Designing a minibinder against an ABC transporter related protein

The binder covers a largely hydrophobic surface of beta strands and flanking helices, edged with charged residues, on an ABC transporter related protein from Pseudomonadota. All structures and binding effects described here are computed, not measured.

Target sequence: MVFQAFNLFPHLTVLENVMLFPVSVHHVPKNEAKKKALEILARVGLADKANEYPRRLSGGQQQRVSIARALAIEPELLLFDEPTSALDPELVGEVLQTMKSLAEQGYTMIIVTHEIPFTREVADRVVFMADGVVVEEGAPDDVMVNPKTERFRTFLSRYL

Starting binder: QRPPERLTEEELLDVVREIAAERPPDSEALAVFVNRPDRSFPPSPPPRSTIPRLLEEGRVAWLEAFQ

Predicted complex (target, then binder):
């Protein structure tokens, strides 16, 4: 079974949320899944919250638990679709720093976002999408400094 | 265990094309690639419906900002 990351299960602890799919779907032995889940929680900076319930966490911490849950299935690609758009602005930095840490750890990611400074920090390639198609793509220092289309220039001016 | 580097640039671009095609009309978005795979040429075209295949195979994790 393949799952998009959704809201955490509120009656499960952080650790139990991260272990859910390895144990229930992939039938990983429970002690093995727990060890891996704790390692993954450390990677997102939440090892000390393993026994907490989601309601005790900030929105940014909950989003980082969702990231940890996704990592537990060992994907080849992490696809983040507007991962900070629902967060209060003061919590956005936590999630961006977690994604930056994952980038430094070598995870392959595609991130759909409007956080322009963040994209310049982590991106190997940037793709501008409009009206259902790819409009412009390239290295961030090329296309974001010298956007070739008026559509992309207008977009960048709105989010700078 | 290392994150996989096996997805090709073409497969990653096709994921982005599918995301673009599924967005609302008149929407604009920026997609960024991080730690993309090897630049070997030519890569094979990915199968149709790349995102559903990758999800079914457990090869991609899709994260949204819903609470």
């Amino acid at each position: 079974m393949v799952f998009q990351a959704f809201n955490l299960f509120p009656h499960l602890t952080v650790l139990e949320n991260v272990m859910l799919f390895p144990v229930s779907v992939h039938h990983v032995p429970k002690n093995e899944a727990k060890k891996k889940a704790l390692e993954i929680l450390a990677r997102v900076g939440l090892a000390d919250k393993a026994n907490e319930y989601p309601r005790r966490l900030s929105g940014g911490q909950q989003q980082r638990v969702s990231i940890a849950r996704a990592l537990a299935i060992e994907p080849e690609l992490l696809l983040f679709d507007e991962p900070t758009s629902a967060l209060d602005p003061e919590l956005v930095g936590e999630v961006l720093q977690t994604m930056k840490s994952l980038a430094e750890q070598g995870y392959t990611m595609i991130i759909v976002t409007h956080e322009i400074p963040f994209t310049r920090e982590v991106a190997d390639r940037v793709v501008f999408m409009a009206d259902g198609v790819v409009v412009e793509e390239g290295a961030p220092d090329d296309v974001m400094v010298n956007p070739k289309t008026e559509r992309f220039r207008t977009f960048l001016s709105r989010y700078l | 265990q290392r994150p996989p580097e096996r997805l090709t640039e073409e497969e990653l671009l096709d994921v982005v094309r599918e995301i673009a095609a599924e967005r609302p009309p008149d929407s604009e978005a920026l997609a960024v690639f991080v730690n993309r795979p090897d630049r070997s040429f030519p890569p094979s075209p990915p199968p149709r419906s790349t995102i559903p295949r990758l999800l079914e195979e457990g090869r991609v994790a899709w994260l949204e900002a819903f609470q």

Each mutant is made from, and compared with, the best design so far. Its mutations carry forward only where stated.

1. Binder Leu30 and Val32 pack against target Phe128 and Ile111, respectively. Binder Arg59 pairs with target Glu76, and binder Glu64 lies near target Asp81. Would L30F + V32N + R59M + E64R disrupt binding? Yes, predicted binding is severely disrupted, and no reliable pose emerges. Polar asparagine may suit its hydrophobic site badly, but no single mutation can be blamed.

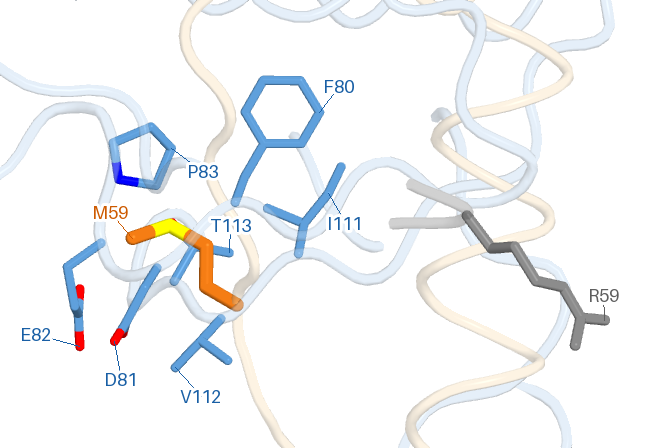
R59M is overlaid on the earlier pose, with the old side chain gray, the new one orange and target residues, including Phe80 and Asp81, blue. Each close-up shows one of several predicted models, with close polar atoms joined by dashes; the text goes by what most predictions agree on, which may be fewer bonds.

2. Binder Leu7 and Leu12 touch target Leu77, binder Ala31 meets target Met129, and binder Leu55 grazes target Val2. Might L7A + L12F + A31T + L55M be expected to bind more poorly? Yes, poorer binding is expected. Binder Ala7 and Thr31 lose their packing, while Phe12 shifts toward target Arg125 and Val127. Nearby contacts of the binder's first helix vanish, suggesting that the ring displaces it.

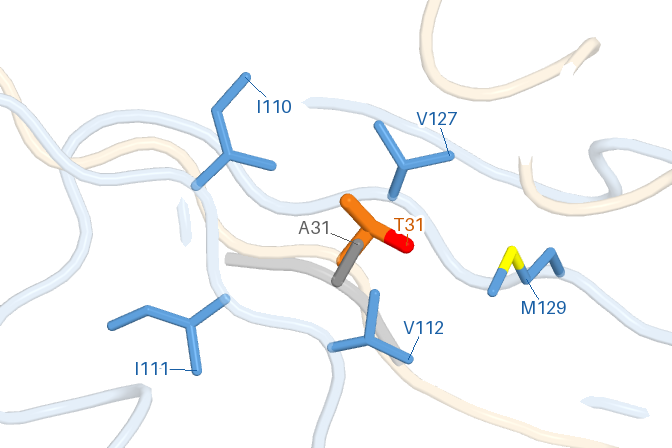
A31T is shown with target Val127 and Met129.

3. In the binder's first strand, Glu28 forms salt bridges with target Arg151 and Arg158, and Phe33 rests against target Ile110 and Val127. Would E28L + F33T make the binder better? Probably not; it looks worse in the prediction, and its placement is uncertain. Losing both charge pairing and aromatic packing is a plausible cause.

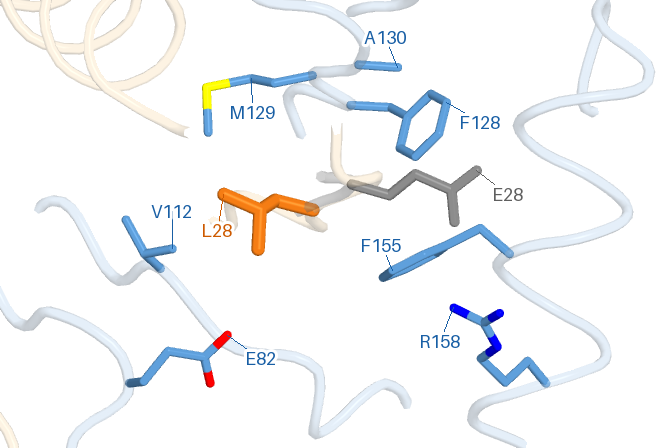
E28L is shown with target Phe128, Phe155 and Arg158.

4. Binder Ala29 hydrogen-bonds to the backbone of target Met129, while Leu63, in the binder's second strand, contacts target Ser66, Ile67, Ala70 and Phe80. Would A29N + L63V disrupt binding? No, modelled binding looks undisturbed. Binder Asn29 reaches target Val112, while the shorter valine loses the target helix. Both keep their backbone bonds, which may explain the tolerance.

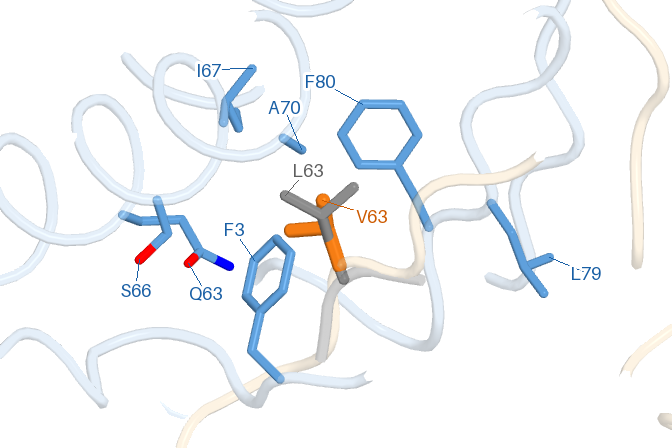
L63V is shown with target Ile67, Ala70 and Phe80.

5. Binder Ala29 and Phe33 pair with the target backbone at Met129 and at Asp124 and Arg125, respectively. Might A29I + F33Y bind more poorly? No; predicted binding is similar. Binder Ile29 adds contact with target Val112, while the tyrosine trades target Ile110 and Val127 for Thr108. Gains and losses may cancel.

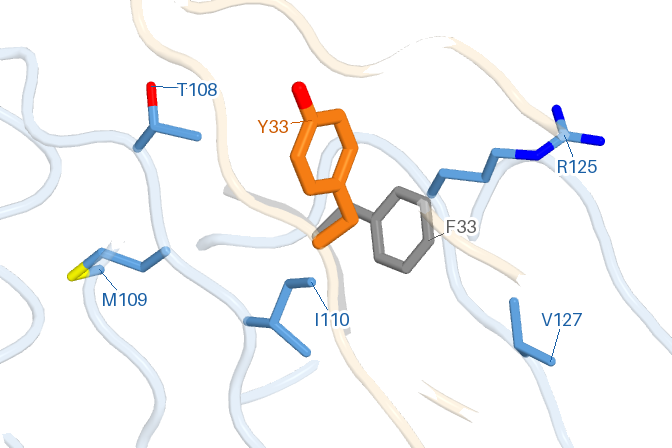
F33Y is shown with target Thr108, Ile110 and Arg125.

6. Beside the binder's salt-bridging Glu28, Ser27 bonds to the backbone of target Asp131. Binder loop residues Arg36 and Ala65 touch target Asp124 and Pro83, respectively. Would S27V + E28I + R36H + A65L improve the binder? Probably not; it is predicted to be worse, with no dependable bound structure. As in mutant 3, a hydrophobic replacement for binder Glu28 cannot pair with the target's arginines, a possible shared cause.

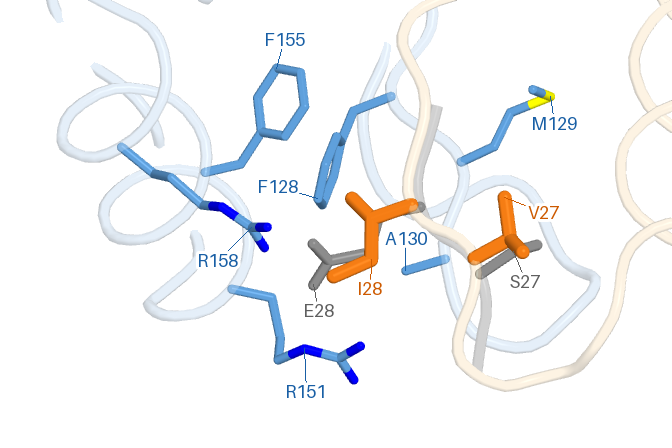
E28I and S27V are shown with target Phe128, Arg151 and Arg158.

7. Binder Arg59 pairs with target Glu76, and binder Ala61 sits against target Ala70 and Pro75. Would R59K + A61I disrupt binding? No, computed binding is about the same. Lysine preserves the salt bridge. Isoleucine additionally reaches target Phe3, Ile73 and Leu78 but loses a backbone bond to target Leu77, perhaps offsetting the extra packing.

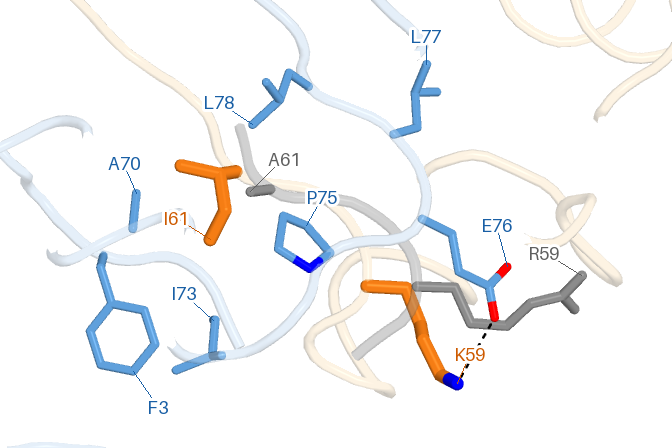
A61I and R59K are shown with target Phe3, Ala70 and Glu76.

8. In the binder's loops, Leu7 touches target Leu77 and Asp26 lies near the similarly charged target Asp131. Might L7I + D26E bind more poorly? No; it is predicted to bind better, and both mutations carry forward. Binder Ile7 adds packing and a backbone hydrogen bond with target Glu76, and the longer glutamate may ease repulsion. Elsewhere, binder Phe41 settles against target Val127.

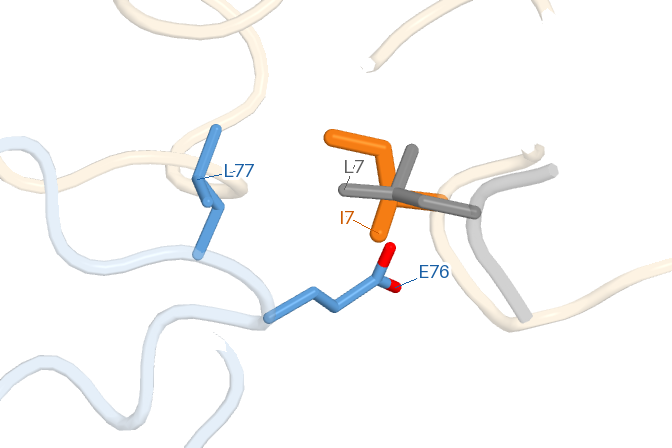
L7I is shown with target Glu76 and Leu77.

9. Binder Glu26 skims target Asp131 and Arg151, while Val34, ending the binder's first strand, nestles among target Ala103, Met109 and Val122. Would E26Y + V34F make the binder better? Probably not; modelled binding is worse. The phenylalanine reaches further, to target Ile111 and Phe118, but binder Ile7 loses its hydrogen bond and some packing. The added bulk may shift the binder.

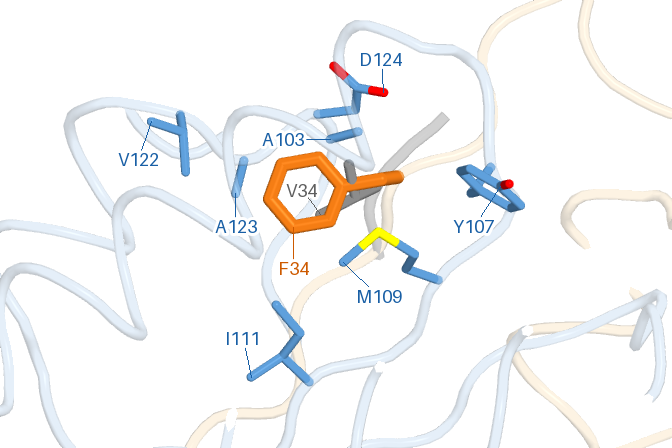
V34F is shown with target Ala103, Met109 and Val122.

10. Binder Leu12 and Ala65 touch target Leu77 and Pro83, respectively. Binder Asp38 pairs with target Arg125, and binder Glu64 faces the acidic target Asp81. Would L12M + D38P + E64I + A65G disrupt binding? No, it enhances predicted binding, and all four mutations are kept. Binder Met12 extends to target Thr108 and Ile110, while binder Ile64 packs against target Val2 and makes backbone bonds with target Phe3 and Ala5. New strand pairing and reduced repulsion may outweigh the contacts that proline and glycine give up.

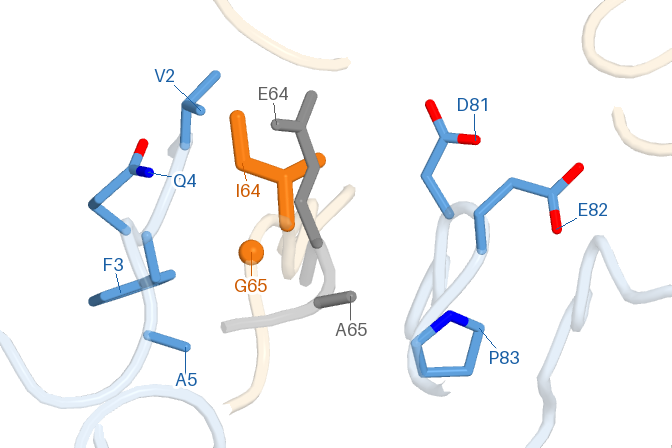
E64I and A65G are shown with target Val2, Phe3, Ala5 and Asp81.

11. Ile51, in the binder's second helix, has no lasting target contact, while binder Trp62 lies against target Val2 and Leu79 and hydrogen-bonds to target Asp81. Might I51L + W62R bind more poorly? No; better binding is expected, and both mutations carry forward. Binder Leu51 reaches target Leu79. The arginine retains packing on target Val2 and Leu79 and forms a salt bridge with target Asp81, so its long stem and positive tip appear to suit this site. Either mutation could supply the gain.

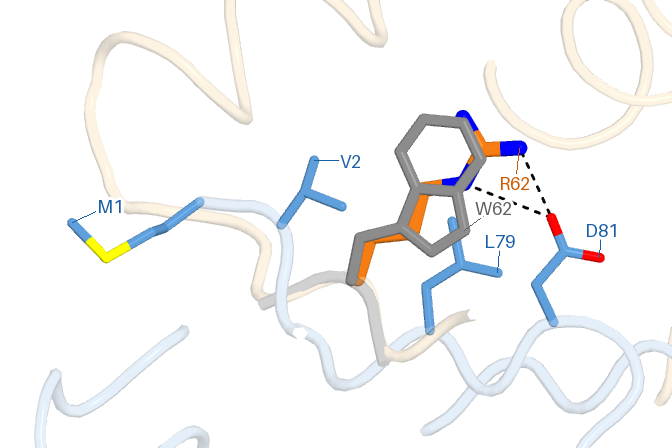
W62R is shown with target Val2, Leu79 and Asp81.

12. Binder Ser27 bonds to the target backbone at Asp131, as binder Asn35 does at Ala103 and Tyr107. Binder Val34 and Ile64 touch target Met109 and Val2, respectively. Would S27L + V34L + N35L + I64L improve the binder? Probably not; the prediction is worse. Binder Leu34 and Leu64 preserve their packing, but those hydrogen bonds disappear. Leucine's side chain cannot replace asparagine's polar contacts, which probably contributes.

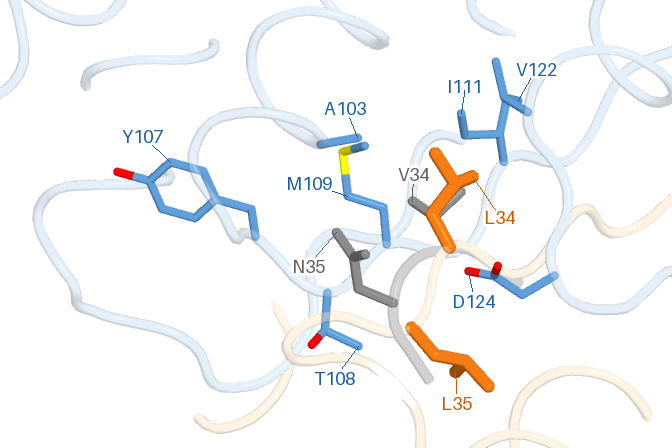
V34L and N35L are shown with target Ala103, Tyr107 and Met109.

13. In the binder's loops, Arg23 pairs with target Glu82, and Phe66 touches target Ala5, Gln63 and Pro83. Would R23Y + F66Y disrupt binding? No, predicted binding looks undisturbed. Binder Tyr23 hydrogen-bonds to target Asp81, and binder Tyr66 moves against target Glu82. These contacts may compensate for those lost.

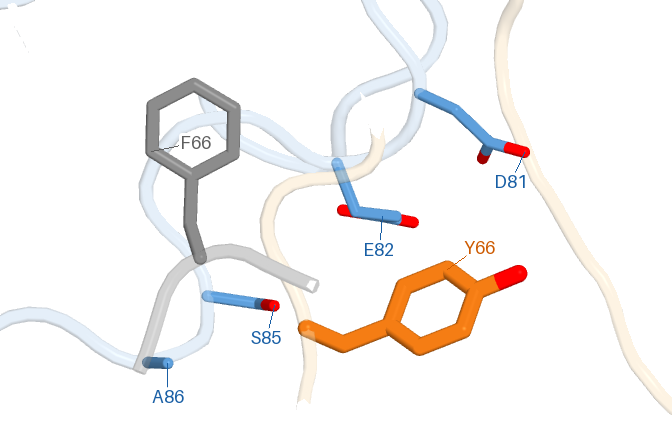
F66Y is shown with target Asp81 and Glu82, with the old binder overlaid on the new pose.

14. In the binder's helices, Val15 touches target Ile110, while Leu55 packs against target Met1 and Val2 and bonds to the former's backbone. Might V15I + L55R bind more poorly? Yes, weaker binding is expected. Binder Ile15 gains target Leu77, but the arginine only brushes target Met1 and lacks the backbone bond. A charge may fit this hydrophobic spot poorly.

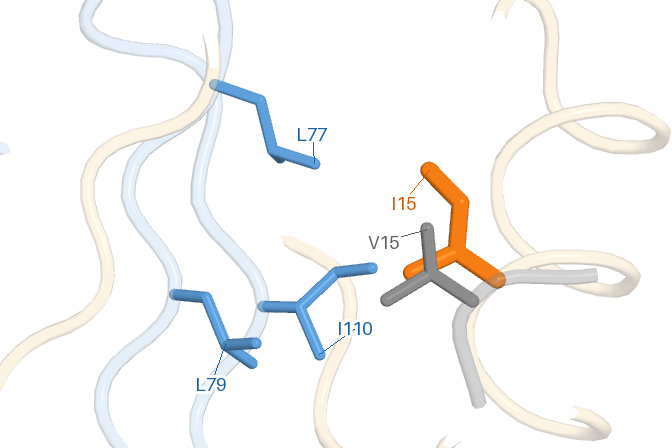
V15I is shown with target Leu77, Leu79 and Ile110.

15. Binder Ala29 and Ala31 pair with the target backbone at Met129 and Val127, respectively. Would A29L + A31V make the binder better? Probably, yes; predicted binding improves, and both mutations are kept. The backbone bonds persist, and binder Leu29 packs against target Val112. Asparagine and isoleucine also reached that residue without a net gain, so leucine's shape, the accompanying valine or both may matter.

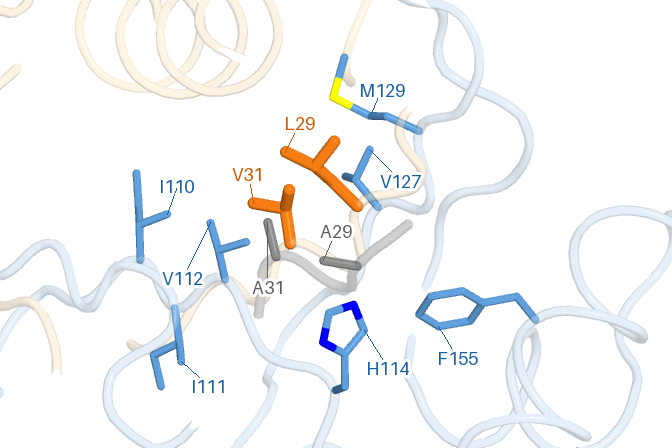
A31V and A29L are shown with target Val112, Val127 and Met129.

16. Binder Leu29 touches target Val112, and binder loop residue Phe41 covers target Val127 and Val134. Would L29A + F41A disrupt binding? Yes, predicted binding falls sharply. Neither alanine keeps those contacts. Earlier designs tolerated binder Ala29, which suggests that losing the ring matters, although the two effects are not separated.

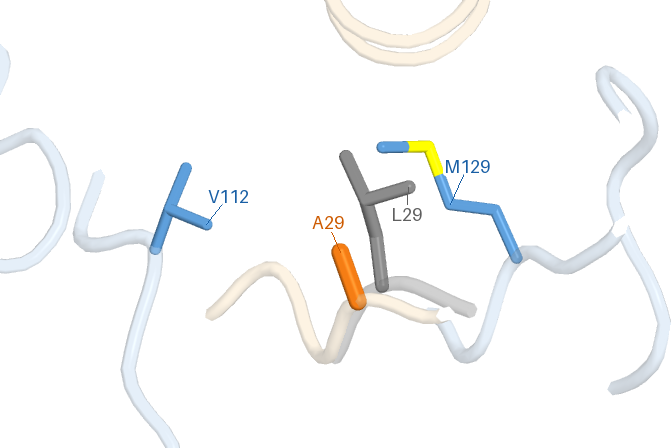
L29A is shown with target Val112 and Met129.

The best design overall is mutant 15, predicted to bind far better than the start. It carries L7I + L12M + D26E + A29L + A31V + D38P + I51L + W62R + E64I + A65G.

Final binder: QRPPERITEEEMLDVVREIAAERPPESELLVVFVNRPPRSFPPSPPPRSTLPRLLEEGRVARLIGFQ

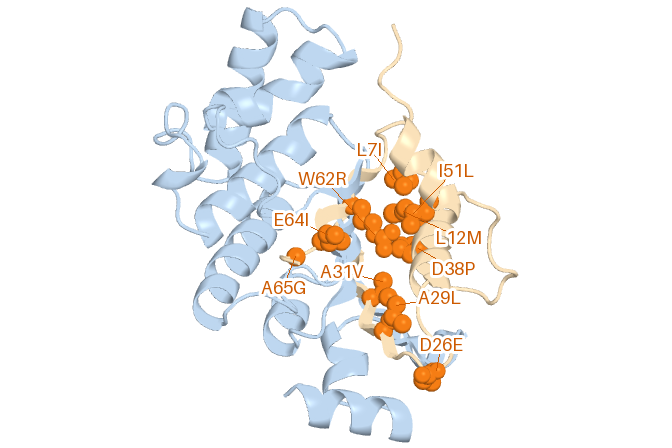
The final complex shows the target in pale blue and the binder in pale orange, with mutated side chains as orange spheres.

The predictions favor a binder whose two strands, residues 28–34 and 60–64, pair with the target backbone. Hydrophobic binder side chains line them: Leu29, Leu30, Val31, Val32, Phe33 and Val34 in the first, and Leu63 and Ile64 in the second. Binder Ile7, Met12, Phe41, Leu51 and Leu55 add surrounding packing. The favored polar residues have specific partners: binder Glu28 with target Arg151 and Arg158, binder Arg62 with target Asp81, arginine or lysine at binder position 59 with target Glu76, and binder Asn35 with the target backbone.

Because the mutations come in groups, the warnings are inferences. In the binder, the predictions argue against hydrophobic replacements at 28 or 35, a polar residue at 32, extra bulk at 34, truncation at 41, a charge at 55 and an acid at 64.